# Fitting a nanobody to a metal-sulfur cluster assembly factor

The site on this metal-sulfur cluster assembly factor posed a mixed chemical problem. One loop placed greasy leucines beside acidic residues, while a nearby helix ended in nonpolar side chains and exposed backbone. A binder had to cover the oily surfaces while compensating polar groups for the water they lost.

Target sequence: MVTKPQIEEALKQCYDPELLIDVWTLGLIYDIKIIPLEHKGTDEKNNTADNLTAFANLEITMTFTFPGCPYGPMLVEDITSKLKAIPGVKDVKLNVVFEPPWKPSDELRAMLGV

Starting nanobody: QVQLQESGGGLVQAGGSLRLSCAASGYTSSISASGWYRQAPGKEREFVAAIYRHGSIGYADSVKGRFTISRDNAKNTVYLQMNSLKPEDTAVYYCAAVTVEEDDHDHYWGQGTQVTVSS

This is the structural model for those sequences.
């Protein structure tokens, strides 16, 4: 089944054009939910019942650097496609929120020299 | 304001190399990040590489090990060295820069330079 480190690695490939920094390092990801999909069958040739852990849906709560970000649709599409490319991910739901408002971390400020 | 001018695009055979340049002018002292995006026909513009004021660098996975971003601060110029080029690298390459002042930031794009990789 998909793991949080796999999700983190994929999100580090999703760059926000507003700041040229990936959404993970920016702190745009507020929550990650991994929702396992149910498996009902048994297979006489397979002694394990762990097939339900092979696939999952993802629910990601995220924000933008500001509510009117013109790159929002592009960023949502990039995140969705990269998360769906992870083995075992079936569907991705992105919940875009603006509370709490995003603000840069101290590490981010140092990186940008501000 | 910041103005960006790309150069170095062109036609190259698969396996070849090109070096792109992006010269910045205007309020260049405020630039906190510079980088490259690319857009192939019918696709969304995608991130390629970035270099940040304090010196760290980011690459898209698709170009790691083949492309190198660098910066010459004396010339206000950022470079993208592209080696081992593949036909799927064919795109318009856009230079990008971000200025950050207080809580405000602006981003700037160049006009783009075409890179075409033939098989």
């Amino acid at each position: 089944m998909v793991t949080k480190p796999q999700i983190e690695e994929a999100l580090k490939q999703c760059y926000d054009p507003e700041l040229l920094i990936d959404v993970w390092t920016l702190g745009l990801i507020y929550d990650i939910k991994i929702i396992p999909l149910e498996h009902k069958g048994t297979d006489e040739k397979n002694n394990t019942a762990d097939n339900l852990t092979a696939f999952a849906n993802l629910e990601i709560t995220m924000t933008f650097t500001f509510p009117g970000c013109p790159y929002g649709p592009m960023l949502v599409e990039d995140i969705t496609s990269k998360l769906k490319a992870i083995p075992g991910v079936k569907d991705v739901k992105l919940n875009v929120v603006f509370e709490p408002p995003w603000k840069p971390s101290d590490e981010l400020r140092a990186m940008l020299g501000v | 304001q910041v103005q960006l001018q790309e150069s170095g695009g062109g036609l190259v055979q698969a396996g070849g190399s090109l070096r792109l340049s992006c010269a910045a002018s205007g309020y260049t002292s405020s630039i906190s990040a510079s980088g490259w995006y690319r857009q192939a026909p019918g696709k969304e513009r995608e991130f390629v590489a970035a270099i940040y004021r304090h010196g760290s660098i980011g690459y898209a996975d698709s170009v790691k090990g083949r492309f190198t971003i660098s910066r010459d601060n004396a010339k206000n110029t950022v470079y993208l060295q592209m080696n081992s080029l593949k036909p799927e690298d064919t795109a318009v390459y856009y230079c990008a820069a971000v200025t950050v002042e207080e809580d405000d930031h602006d981003h700037y794009w160049g006009q783009g330079t075409q890179v075409t990789v033939s098989s």

All structures and binding changes were computed predictions, with nothing measured in the lab. Numbering runs sequentially along each chain rather than following an antibody scheme. Every swap was made in the nanobody, and each mutant was compared with the template, the best design up to that point.

## V98E

V98 in CDR3 rested against target L19 and L20. With glutamate there, the mutant came out far behind in the prediction. No reliable pose emerged, plausibly because burying a charge against leucines is costly.

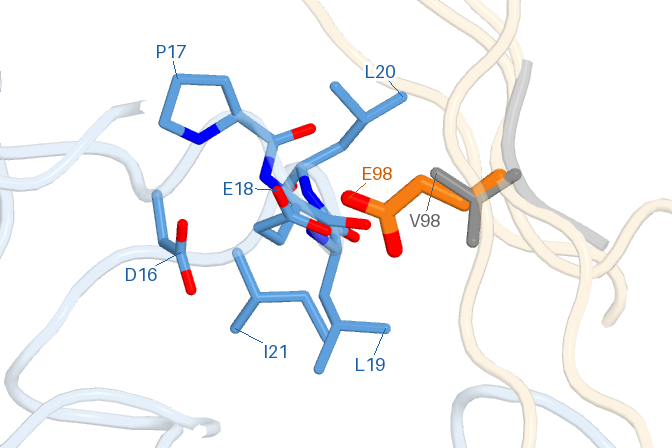
V98E overlaid on the template's pose, with the old side chain gray, the new one orange and target D16 through I21 blue. The close-ups each come from a single predicted structure, whose polar contacts are dashed; a bond that most other predictions lack is treated as absent in the text.

## S32T

S32 in CDR1 touched target L112 and hydrogen-bonded to its backbone. Swapping it for threonine gave a much poorer predicted binder. The complex could not be modelled with confidence; perhaps the extra methyl, branching next to the backbone, crowded a tight spot.

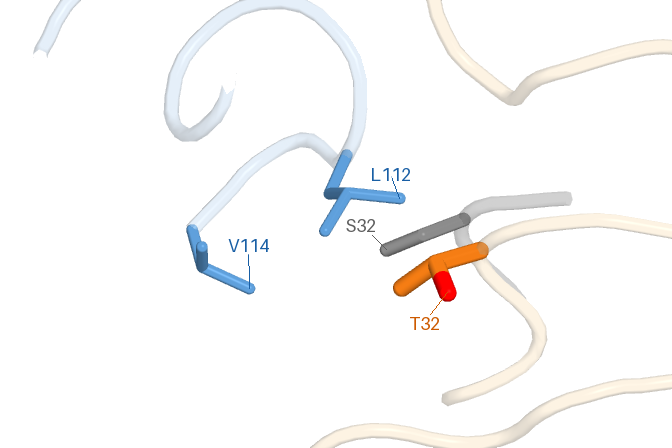
S32T beside target L112 and V114.

## V98I

Isoleucine replaced the valine lying against target L19 and L20. Predicted binding was essentially unchanged, and valine stayed. I98 reached both leucines, although binder A33 lost contact with L20. The position seemed to accept extra hydrocarbon without rewarding it.

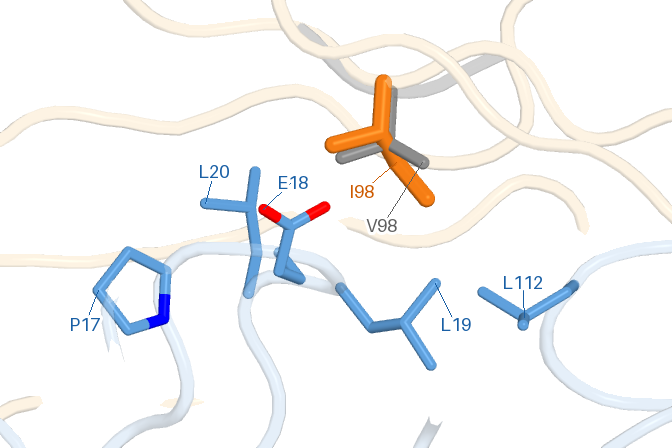
V98I with target P17 through L20 and L112.

## Y52E

Y52 in CDR2 touched target L20, I21 and M111 and hydrogen-bonded to the L20 backbone. A swap to glutamate was predicted to destabilize the complex severely. No dependable pose was found. Glutamate offered neither the ring nor the hydroxyl donor, and either loss, or the new charge, could have been responsible.

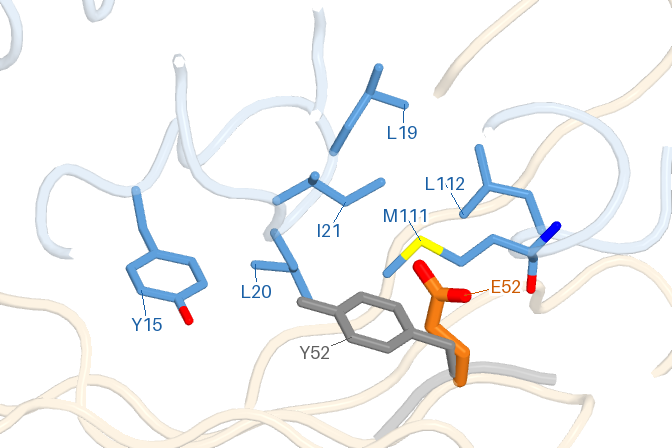
Y52E overlaid on the template's pose, near target L20, I21 and M111.

## H105Y

H105 in CDR3 hydrogen-bonded to target E18 and leaned on L19. The tyrosine mutant came out ahead in the prediction and became the template. Y105 kept the L19 contact without the hydrogen bond, and binder H107 now touched target E18. A larger, less polar ring may have suited this leucine surface.

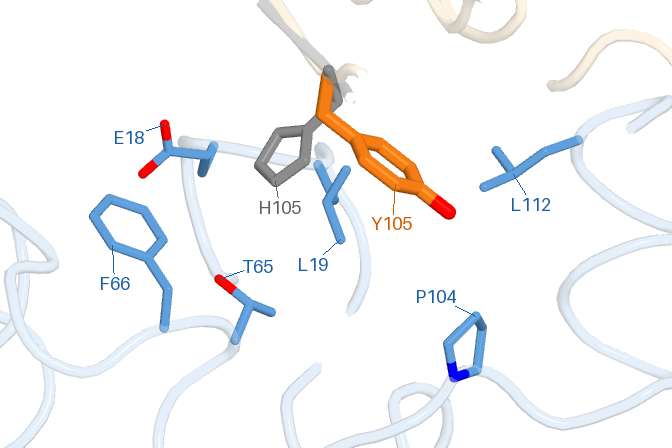
H105Y among target E18, L19, P104 and L112.

## H107R

Binder H107 lay against target E18 and Y71, hydrogen-bonding to the latter. With arginine in its place, the nanobody was predicted to bind far worse. Its placement was too uncertain to interpret, but the long side chain may have fitted poorly where a compact ring had sat, despite the nearby acid.

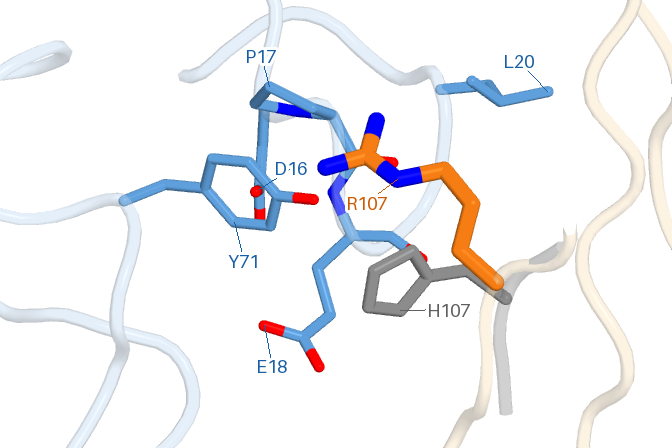
H107R overlaid on the template's pose, near target E18 and Y71.

## Y52F

This swap removed only the hydroxyl from Y52, which had bonded to the target's L20 backbone and touched L20, I21 and M111. The mutant fell far behind in the prediction and had no trustworthy pose. Because keeping the ring was insufficient, the hydroxyl probably mattered, consistent with Y52E.

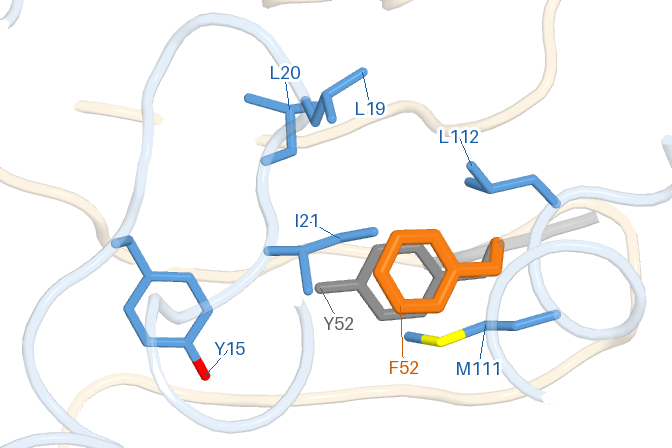
Y52F overlaid on the template's pose, beside target L20, I21 and M111.

## D103P

D103 in CDR3 formed a salt bridge with target R109. Proline there made a far poorer predicted binder. The nanobody adopted a different pose, in which P103 had no consistent target contact. The lost charge pair, a constrained loop backbone, or both could explain this.

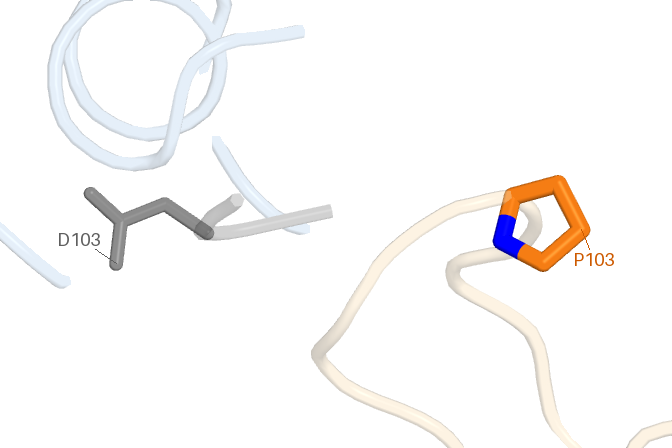
D103P, with the old binder overlaid on the new pose.

## H54N

H54 in CDR2 touched target A110 and M111 and hydrogen-bonded to the M111 backbone, partly through its own main chain. Asparagine was predicted to stabilize the complex and was carried forward alongside Y105. N54 retained the main-chain bond and the packing against M111 but added nothing, so the contacts did not explain the gain.

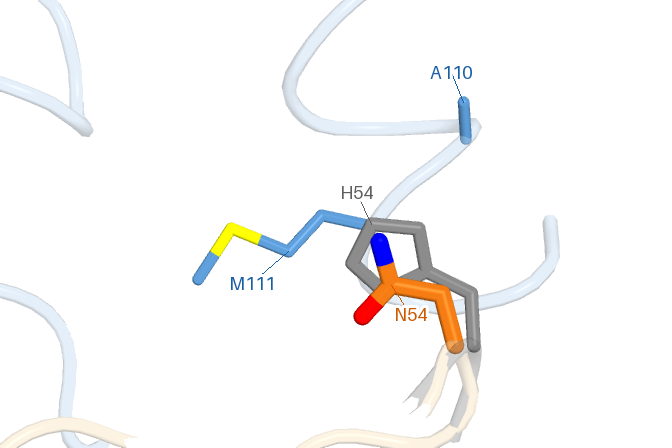
H54N next to target A110 and M111.

## Y105F

Y105, which rested on target L19, lost its hydroxyl in this swap. The mutant was predicted to bind better and became the template. F105 reached target W102 and L112 as well as L19, suggesting that a wholly nonpolar ring settled more easily into this hydrophobic patch.

Elsewhere, binder Y37 gained hydrogen bonds to the target's D16 and E18 backbone. Binder Y52 stopped packing against target L20 and I21, and binder W109 against target P17.

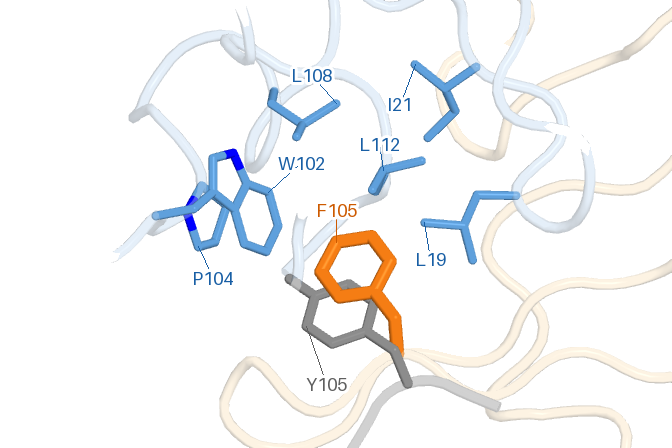
Y105F among target L19, W102, P104 and L112.

## N54G

N54 touched target M111 and shared a backbone hydrogen bond with it. The glycine mutant finished about level in the prediction, so asparagine remained. G54 preserved that bond, although binder R53 lost its bond to target L112. This position apparently worked mainly through its backbone, and histidine may have been a hindrance.

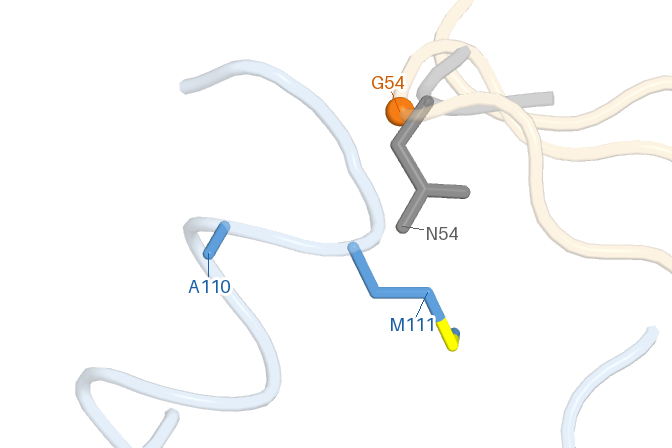
N54G beside target A110 and M111.

## Y59L

Y59 in CDR2 only grazed target Q13 and Y15. Leucine made no appreciable difference to predicted binding and was not kept. L59 brushed the same residues, probably too lightly for its identity to matter.

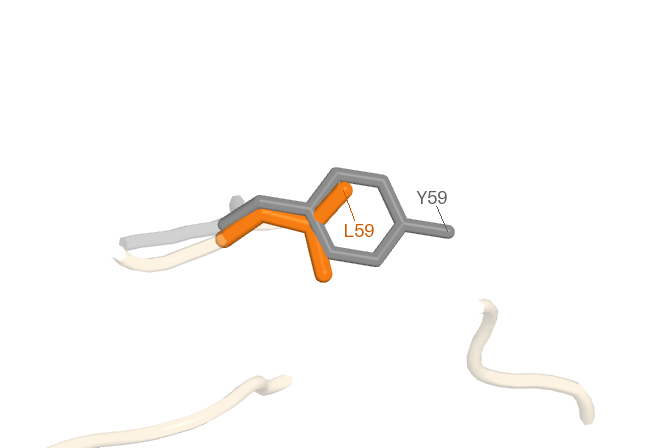
The Y59L swap in close-up.

## G35R

G35 in CDR1 had only marginal contact with target L20. Introducing arginine was predicted to destabilize the complex greatly. R35 touched L20, bonded to its backbone and formed a salt bridge with target D22, but the pose shifted. Binder Y37 lost its contacts with target D16 and P17, and binder D61 approached the like-charged target E9. Making room for arginine seemingly cost more than its new contacts repaid.

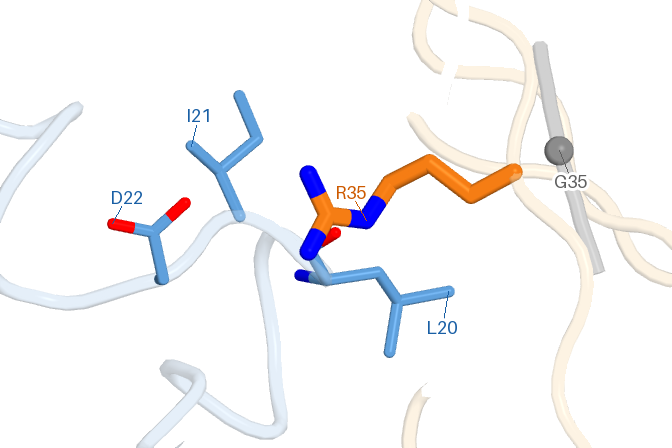
G35R near target L20, I21 and D22, with the old binder overlaid on the new pose.

## S32R

Arginine replaced S32, the serine that touched target L112 and bonded to its backbone. The mutant was predicted to bind about as well, and serine stayed. R32 lay against target L112 and V114 and bonded to the G113 backbone, while binder R53 lost its L112 bond and G113 contact. These changes may have cancelled out. Tolerance of arginine also suggested that threonine's problem had been branching rather than size.

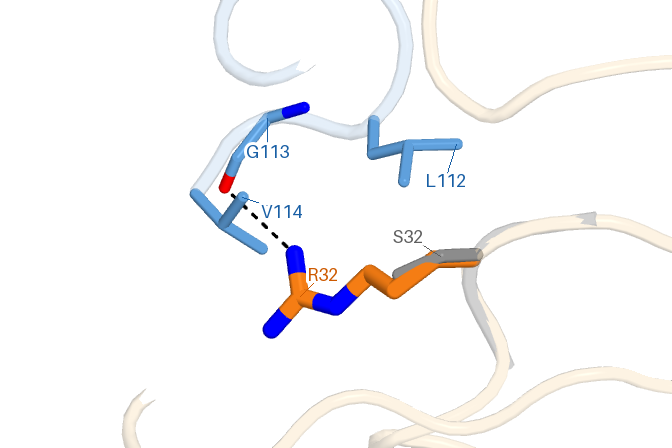
S32R alongside target L112, G113 and V114.

## F105Q

F105 nestled against target L19, W102 and L112. Swapping it for glutamine left the mutant far behind in the prediction. Q105 touched only L19. Binder Y37 lost its bonds to the target's D16 and E18 backbone, although binder Y52 regained its earlier packing. A flexible polar amide was presumably a poor substitute for a ring on this oily surface.

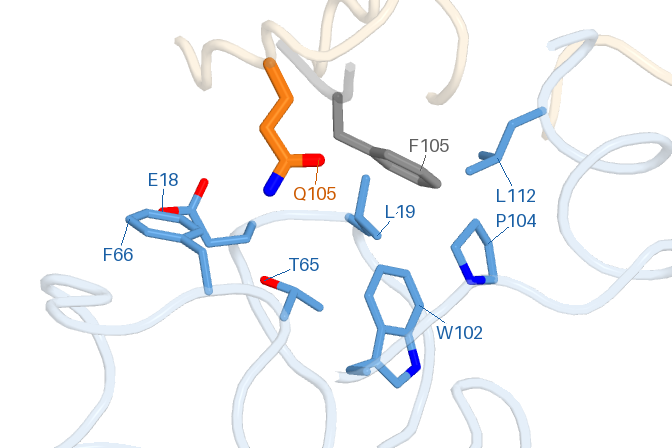
F105Q among target L19, W102 and L112.

## R53Y

R53 in CDR2 lay along target L112 and G113 and bonded to the L112 backbone. Tyrosine gave a comparable predicted binder and was not adopted. Y53 kept the packing and traded that bond for a main-chain bond with target M111, suggesting that the positive charge was dispensable.

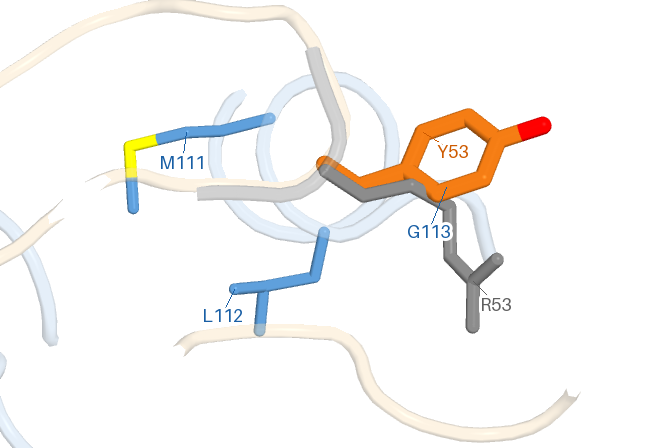
R53Y beside target M111, L112 and G113.

## R53K

Lysine preserved the charge of R53, which touched target L112 and G113. Predicted binding hardly moved, leaving the template unchanged. K53 touched both residues without arginine's bond to the L112 backbone, so that bond probably contributed little.

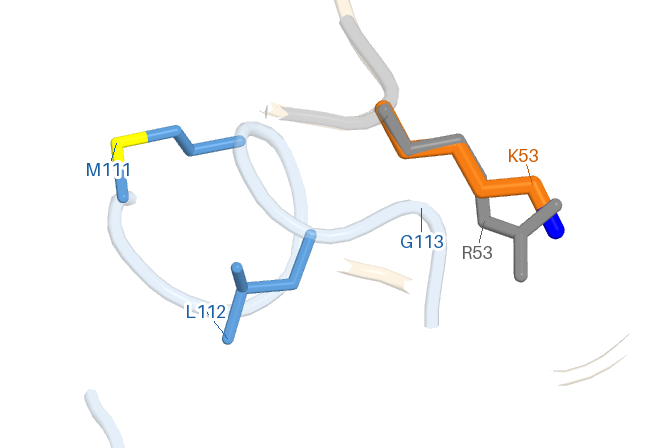
R53K near target M111, L112 and G113.

## R53F

Phenylalanine took the place of R53 against target L112 and G113. The prediction was roughly a tie, and arginine was retained. F53 made the same contacts as tyrosine had, implying that several large side chains could supply this packing.

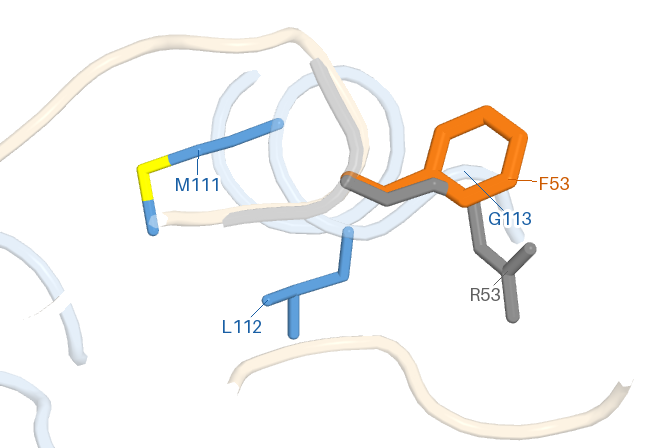
R53F with target M111, L112 and G113.

## What this target wants from a binder

The best design carried H54N/H105F and was predicted to bind far better than the starting nanobody.

Final sequence: QVQLQESGGGLVQAGGSLRLSCAASGYTSSISASGWYRQAPGKEREFVAAIYRNGSIGYADSVKGRFTISRDNAKNTVYLQMNSLKPEDTAVYYCAAVTVEEDDFDHYWGQGTQVTVSS

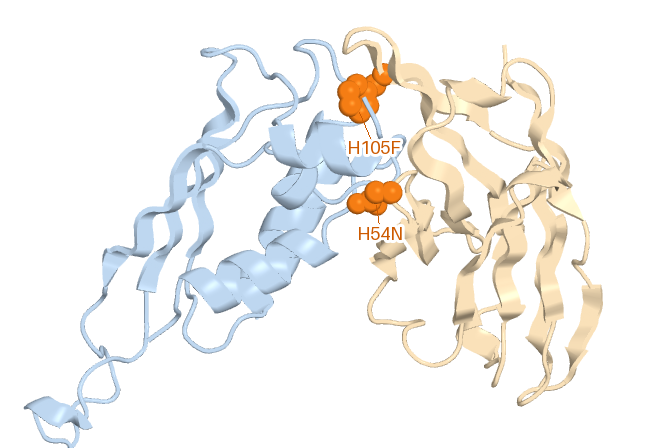
The final complex, with the target pale blue, the binder pale orange and the H54N/H105F side chains as orange spheres.

The predictions favored a nonpolar cover for target L19 and L20, supplied by binder A33, F47, A50, A96 and V98. At binder position 105 they preferred phenylalanine, which spanned target L19, W102 and L112.

Around this core, the favored design bonded to exposed target backbone, using Y37 and Y52 along the leucine loop and S32 and the main chain of N54 at the helix end. Binder H107 met target E18, and binder D103 paired with target R109. Binder positions 53 and 59 tolerated the swaps tried, while 54 favored asparagine or glycine over histidine.

The predictions argued against charge at 98, a polar amide at 105, loss of the hydroxyl at 52, threonine at 32, proline at 103, and arginine at 35 or 107. Overall, they favored snug hydrophobic packing bordered by well-placed hydrogen bonds.